Client: The target is an Sm domain-containing protein from Stentor coeruleus: MEELQGQLESLTISKDPEVQWLHQSVLGKNLKLILNDTREIIGKLQCVDHLANIVLLNASELFPSLTITRTLGNIIVPIKGVNKILLQA

The starting binder is a nanobody, numbered sequentially like the target: QVQLVESGGGSVQAGGSLRLSCAASGKTSSIGSMGWFRQAPGKEREGVAALRTRSGSTYYADSVKGRFTVSLDNAKNTVYLQMNSLKPEDTALYYCAADEAVLLRPLRVENYDYWGQGTQVTVSA

Folding the sequences together gives this model.
């Protein structure tokens, strides 16, 4: 198992089951990302690339205390910078 | 809201086993992550085991790997912690925790919004 895991990690995003689940089961869903620096981003999950980057379509940064959003367009977010992921309606 | 109620704690001799239960009620369909935490007297609360409710992925602190197993019964909205080969250092108040996030760092106390009251586990030498 460990030898196979090492090979898979060199060729794929990750053996991390949450990353695999996100890639396989959540594509096309609207997400809210809470980043490590507390920024909140919403967008539609397009894909998770081989470097564990999350690609969001039509993303916006939320500023809840000011009740405004800032349009970001299509963005790439490294999963290492993400603290939490929530599903949005 | 979500309410969590732990049960199954007790006293056991070293080498013994216990199974903790955590029954979730309220808006349980909103729960994305659940975990077990513990706090020994004079120590900070620490993560023990956790799971993702949708994927079934499980995570364990190094100190309990191979001895503890976390599992979920979706029909009962209940998460379990099977504790085998118990040691005196496992003595602590064990808490169940839950959060709506589908992905978070699973053994971090600050990542969970909902908490139970705790159930005491005491392991004698």
């Amino acid at each position: 198992m460990e030898e196979l895991q090492g090979q898979l990690e060199s060729l794929t995003i990750s053996k991390d089951p949450e990353v695999q689940w996100l890639h396989q089961s959540v594509l096309g869903k609207n997400l809210k990302l809470i980043l490590n620096d507390t920024r909140e981003i919403i967008g539609k999950l397009q894909c998770v690339d081989h470097l564990a980057n999350i690609v969001l379509l039509n993303a916006s940064e939320l500023f809840p205390s000011l009740t405004i959003t800032r349009t970001l367009g299509n963005i790439i977010v490294p999963i290492k910078g993400v603290n939490k992921i929530l599903l949005q309606a | 809201q979500v309410q969590l109620v732990e049960s199954g704690g007790g006293s056991v001799q070293a080498g013994g086993s216990l199974r903790l239960s955590c029954a979730a009620s309220g808006k349980t369909s909103s729960i994305g992550s659940m975990g077990w935490f513990r706090q020994a007297p004079g120590k900070e609360r620490e993560g023990v085991a956790a799971l993702r409710t949708r994927s079934g992925s499980t995570y364990y602190a190094d100190s309990v790997k191979g001895r503890f197993t976390v599992s979920l019964d979706n029909a009962k909205n209940t998460v379990y912690l099977q504790m085998n080969s118990l040691k005196p250092e496992d003595t602590a108040l064990y808490y169940c925790a839950a959060d709506e996030a589908v992905l978070l760092r699973p053994l971090r106390v600050e990542n969970y919004d909902y908490w139970g009251q705790g159930t005491q586990v005491t392991v004698s030498a």

How does it sit?

Consultant: Its CDR2 loop meets a target helix, with Arg52 forming a salt bridge to the target's Glu18. CDR3 runs along a target strand, pairing backbones at Ile85 and reaching Lys84. All structures and outcomes here are computed predictions, plausible but unverified by measurement.

Client: Does leucine in place of the binder's Ser57 make the association less stable?

Consultant: No, predicted stability is about the same. Serine grazes the target's Pro17 and leucine rests against it, but contacts elsewhere come and go, with no apparent net benefit.

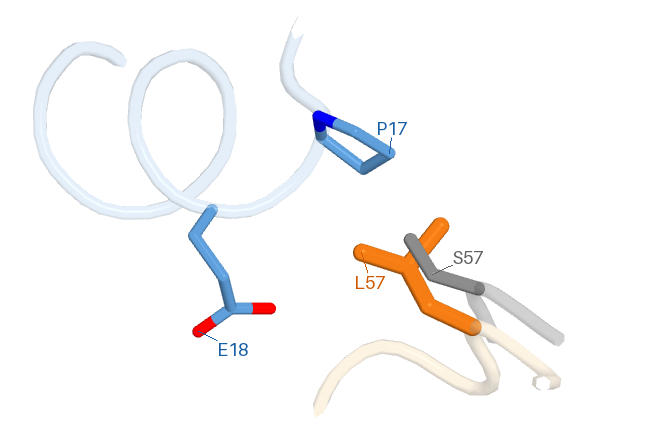
Leucine replacing Ser57 near the target's Pro17 and Glu18, with the old side chain gray, the new orange and target residues blue. These views use one predicted model apiece and draw its polar contacts as dashes; a bond that most other predictions lack is treated as absent in the text.

Client: Is the design with glutamate in place of Asp99 predicted to bind less well?

Consultant: No, comparable binding is predicted. The longer CDR3 acid loses aspartate's salt bridge to the target's Lys84. New contacts from neighbors to the target's Leu86 may compensate.

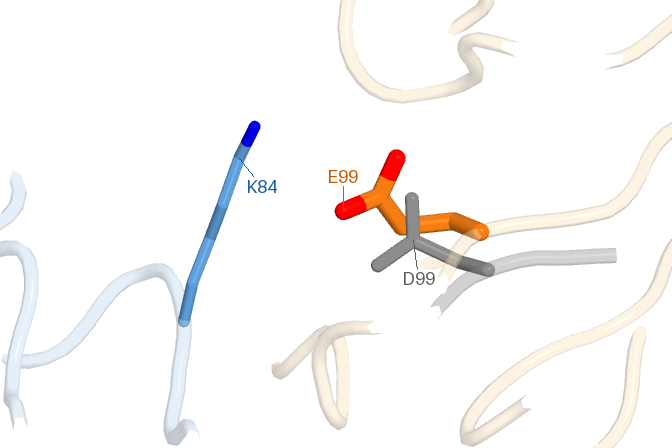
Glutamate replacing Asp99 near the target's Lys84.

Client: Does serine in place of Tyr59 weaken predicted binding?

Consultant: No, predicted binding looks unaffected. This CDR2 ring lies against the target's Glu18, whereas serine makes no lasting contact, so the ring seems dispensable.

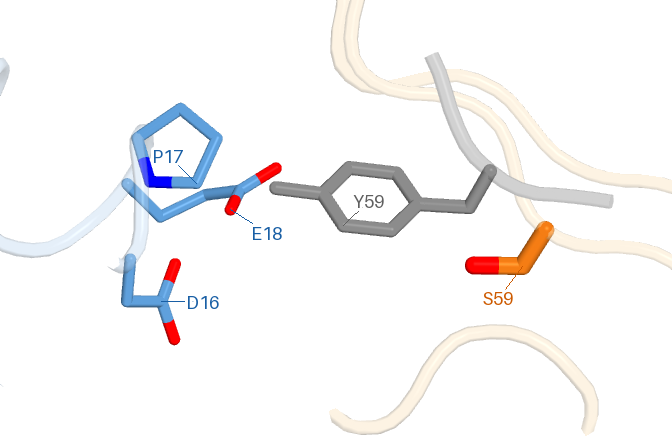
Serine replacing Tyr59 near the target's Asp16, Pro17 and Glu18.

Client: Is the design with serine in place of Ala101 predicted to be stronger, weaker or unchanged?

Consultant: Unchanged, as modelled. Serine keeps alanine's contact with the target's Lys84 and adds Leu86, though the binder's Asp99 loses its salt bridge. Another small residue apparently fits against this strand.

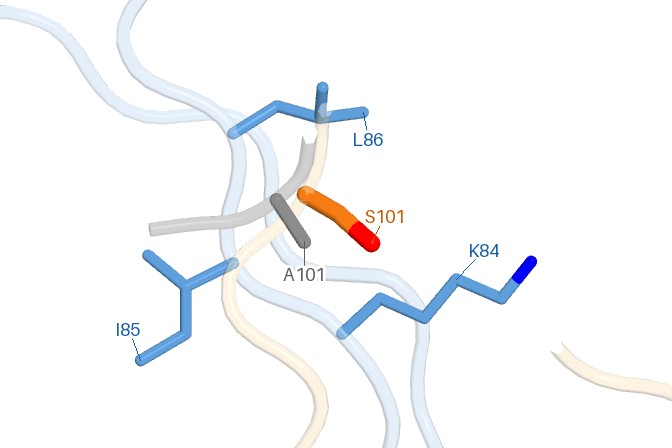
Serine replacing Ala101 beside the target's Lys84, Ile85 and Leu86.

Client: Does histidine in place of Tyr59 destabilize the association?

Consultant: No, computed stability is similar. Like serine, histidine gives up the contact with the target's Glu18 at no evident cost.

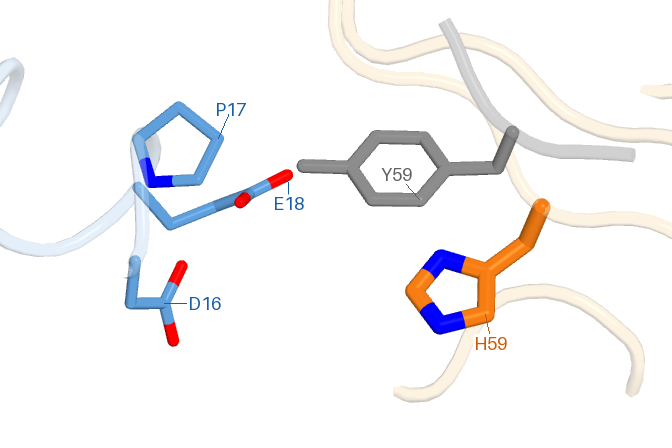
Histidine replacing Tyr59 near the target's Asp16, Pro17 and Glu18.

Client: Is the design with asparagine in place of Ser57 expected to bind less well than the parent sequence?

Consultant: No, comparable binding is expected. Asparagine sits more fully against the target's Pro17 than serine does, but covering that ring seems to earn little, whether the side chain is polar or greasy. The starting design remains the parent sequence.

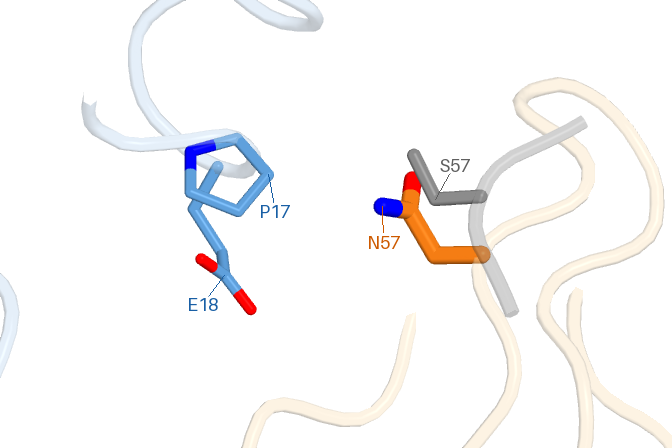
Asparagine replacing Ser57 near the target's Pro17 and Glu18.

Client: Does lysine in place of Ala101 weaken modelled binding?

Consultant: Yes, greatly, in the prediction. Alanine nestles against the target's Lys84, but with lysine no reliable binding arrangement emerges. A long, positive side chain could crowd the strand and repel that lysine.

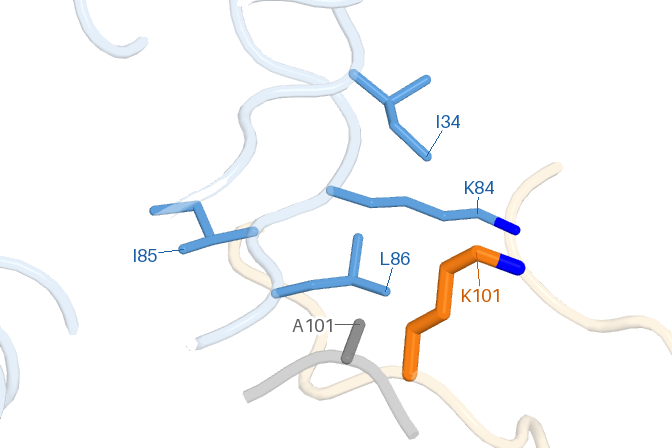
Lysine replacing Ala101, with the target's Ile34, Lys84, Ile85 and Leu86.

Client: How do the predictions sort tyrosine in place of Arg105: stronger, weaker or no change?

Consultant: A stronger predicted binder. This CDR3 arginine hydrogen-bonds to the target's Asn36 and the backbone of Lys80 and Val82. Tyrosine keeps the first two bonds and also lies against Asn36 and Asn83, so its flat ring plausibly adds surface contact while retaining a polar tip. This design becomes the parent sequence.

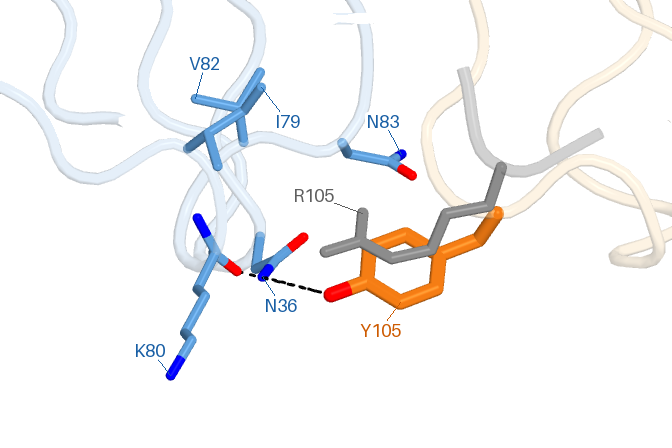
Tyrosine replacing Arg105 among the target's Asn36, Lys80, Val82 and Asn83.

Client: Does tryptophan in place of Tyr105 make the association less stable?

Consultant: Yes, it is predicted to be far less stable. Tryptophan still touches the target's Asn83 but loses the hydrogen bonds to Asn36 and Lys80. Aromatic bulk alone seems insufficient without a well-placed donor such as tyrosine's hydroxyl.

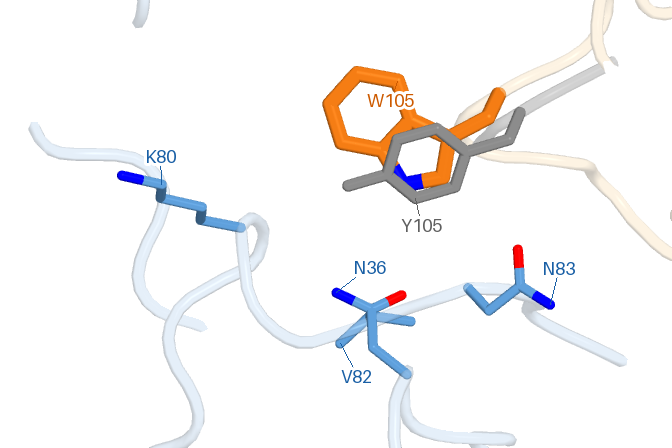
Tryptophan replacing Tyr105 near the target's Asn36, Lys80 and Asn83.

Client: Is the design with proline in place of Ala101 predicted to bind less well?

Consultant: Yes, much weaker binding is predicted. Alanine now touches the target's Lys84 and Leu86, while the proline design finds no convincing placement. Proline restricts the backbone and may distort CDR3 just before it pairs with the target strand.

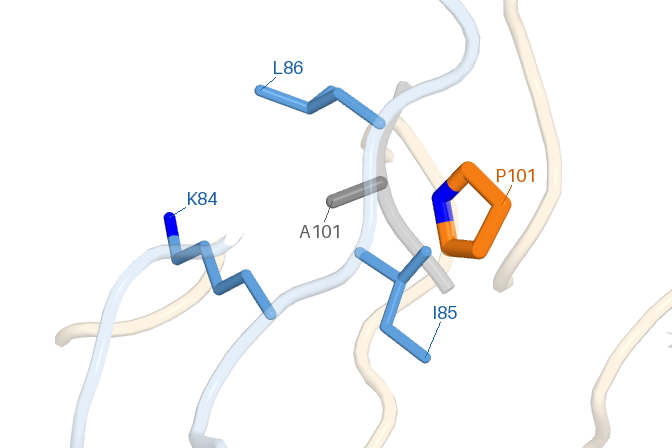
Proline replacing Ala101, laid onto the earlier design's pose beside the target's Lys84, Ile85 and Leu86.

Client: Does serine in place of Leu104 weaken predicted binding?

Consultant: Yes, sharply, as modelled. This CDR3 leucine nestles among the target's Ile79, Val82, Asn83 and Ile85, and pairs backbones with Asn83. Serine touches only Lys84, the binder shifts, and its Arg52 loses the salt bridge to the target's Glu18. Leucine probably anchors the loop by covering a hydrophobic patch that serine is too small and polar to fill.

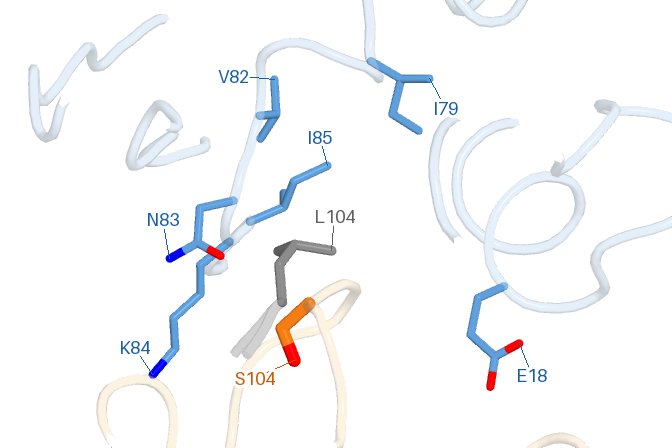
Serine replacing Leu104 near the target's Ile79, Val82, Asn83, Lys84 and Ile85.

Client: Which bin takes histidine in place of Arg54, as modelled: stronger, weaker or no change?

Consultant: Stronger, by prediction. Both CDR2 side chains rest on the target's Trp21, but histidine also hydrogen-bonds to Glu18. A compact polar ring may suit these adjacent aromatic and acidic groups. The swap joins Tyr105 in the parent sequence.

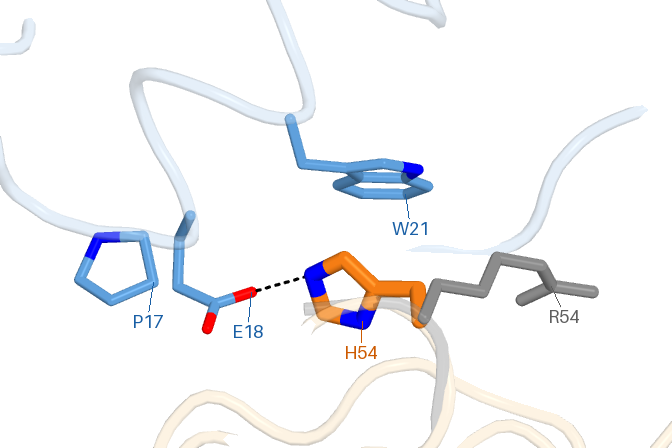
Histidine replacing Arg54 near the target's Pro17, Glu18 and Trp21.

Client: Does arginine in place of Tyr105, restoring the original residue, destabilize the association?

Consultant: Yes, computed stability falls steeply. Arginine keeps the bond to the target's Lys80 backbone and adds one to Asn36, which tyrosine lacks in this parent sequence. However, the contact with Asn83 goes, and the binder's Leu104 leaves the target's Ile79 and Val82. Tyrosine may therefore also help seat its neighbor.

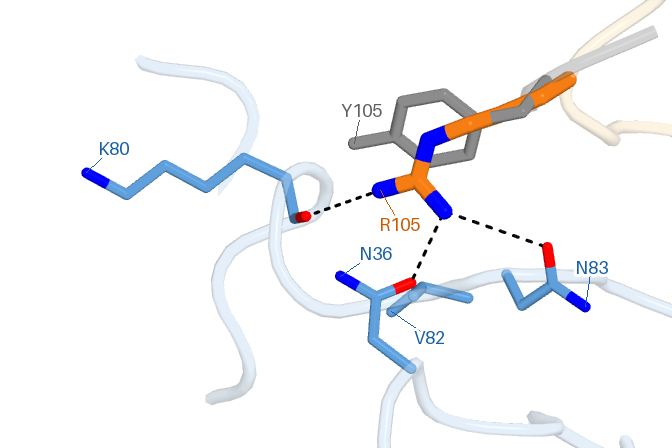
Arginine replacing Tyr105 near the target's Asn36, Lys80, Val82 and Asn83.

Client: Is the design with glutamate in place of Tyr105 expected to bind less well?

Consultant: Yes, weaker binding is predicted. Tyrosine's contacts with the target's Lys80 and Asn83 vanish, with nothing lasting in return. Glutamate has no ring, and its charged tip cannot donate a hydrogen bond to a backbone carbonyl. The contacts do not explain why it suffers less than arginine or tryptophan.

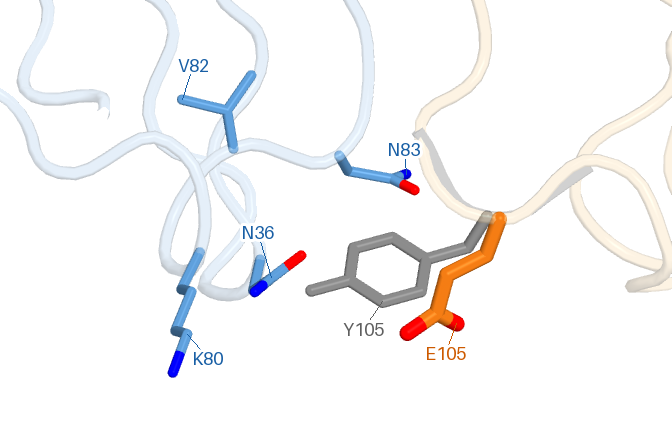
Glutamate replacing Tyr105 near the target's Asn36, Lys80, Val82 and Asn83.

Client: Does lysine in place of Arg52 weaken computed binding?

Consultant: No, modelled binding looks unaffected. Lysine preserves both the close contact and the salt bridge with the target's Glu18, although the binder's Ser57 loses its hydrogen bond there. Either positive side chain seems adequate, and the parent sequence keeps arginine.

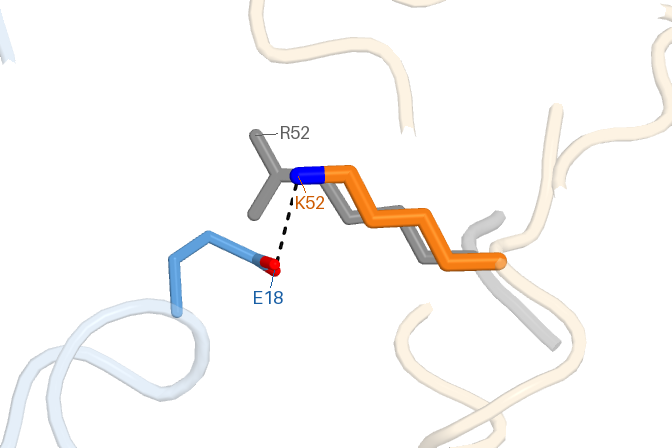
Lysine replacing Arg52 beside the target's Glu18.

Client: Is the design with asparagine in place of Val102 predicted to be stronger, weaker or unchanged?

Consultant: Weaker, in the prediction. Asparagine retains valine's contact with the target's Trp21 and backbone bond to Ile85. It gains a hydrogen bond to Glu18 while the binder's Ser57 loses one. Burying a polar amide against tryptophan is probably less favorable than burying valine.

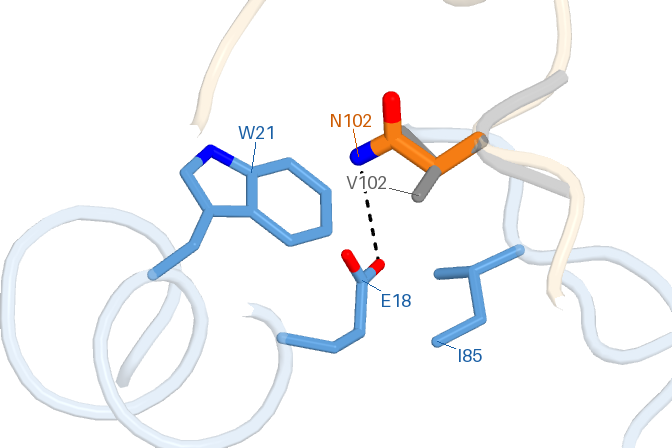
Asparagine replacing Val102 near the target's Glu18, Trp21 and Ile85.

Client: Does proline in place of Tyr59 make the association less stable?

Consultant: No, it is predicted to become more stable. Tyrosine only brushes the target's Glu18 by now, and proline has no persistent contact, so direct contacts do not explain the gain. The binder's Ser55 newly meets the target's Pro17, perhaps because proline reshapes CDR2. Merely removing the tyrosine, with serine or histidine, makes no difference in the starting design. The proline swap is kept.

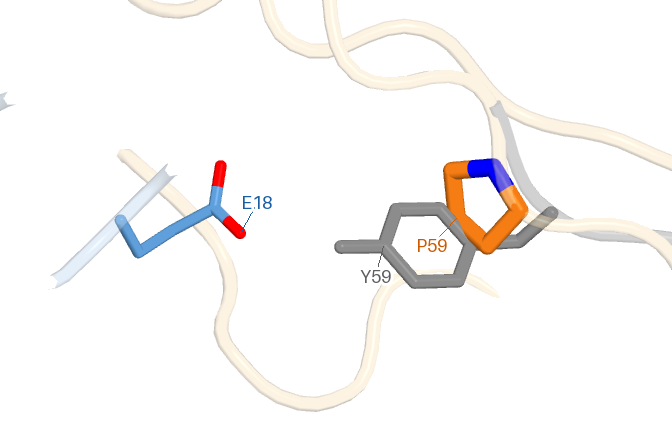
Proline replacing Tyr59 near the target's Glu18.

Client: Which design comes out best overall?

Consultant: The one combining His54, Pro59 and Tyr105, with a confidently modelled interface and far better predicted binding than the start: QVQLVESGGGSVQAGGSLRLSCAASGKTSSIGSMGWFRQAPGKEREGVAALRTHSGSTPYADSVKGRFTVSLDNAKNTVYLQMNSLKPEDTALYYCAADEAVLLYPLRVENYDYWGQGTQVTVSA

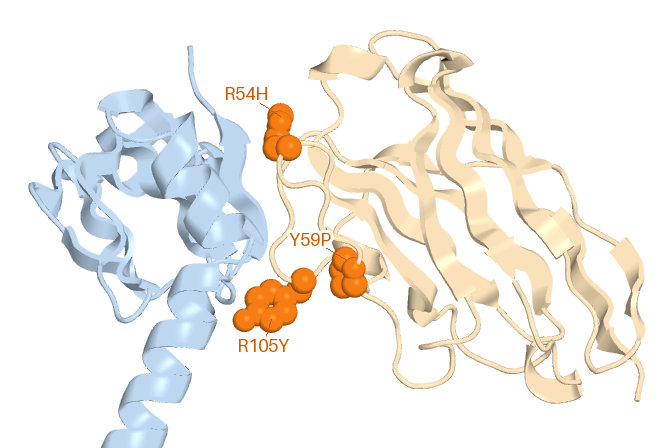
The final complex, with the target pale blue, the binder pale orange and side chains differing from the start as orange spheres.

Client: What does this target want from a binder?

Consultant: The predictions favor a CDR3 that pairs backbones with the target's Asn83 and Ile85. On the binder, that means a small residue at 101, hydrophobic valine at 102 against the target's Trp21, and leucine at 104 over its Ile79, Val82 and Ile85. At 105 they favor tyrosine, which lies on the target's Asn83 and bonds to the Lys80 backbone.

In CDR2, they favor a positive charge at 52 for the target's Glu18, histidine at 54 against Trp21, and proline at 59, probably for shape. Histidine's own bond to Glu18 is absent from the final model, so it may not be essential. Binder positions 57 and 99 tolerate the swaps tried.

They argue against lysine or proline at 101, polar replacements such as asparagine at 102 or serine at 104, and tryptophan, arginine or glutamate at 105.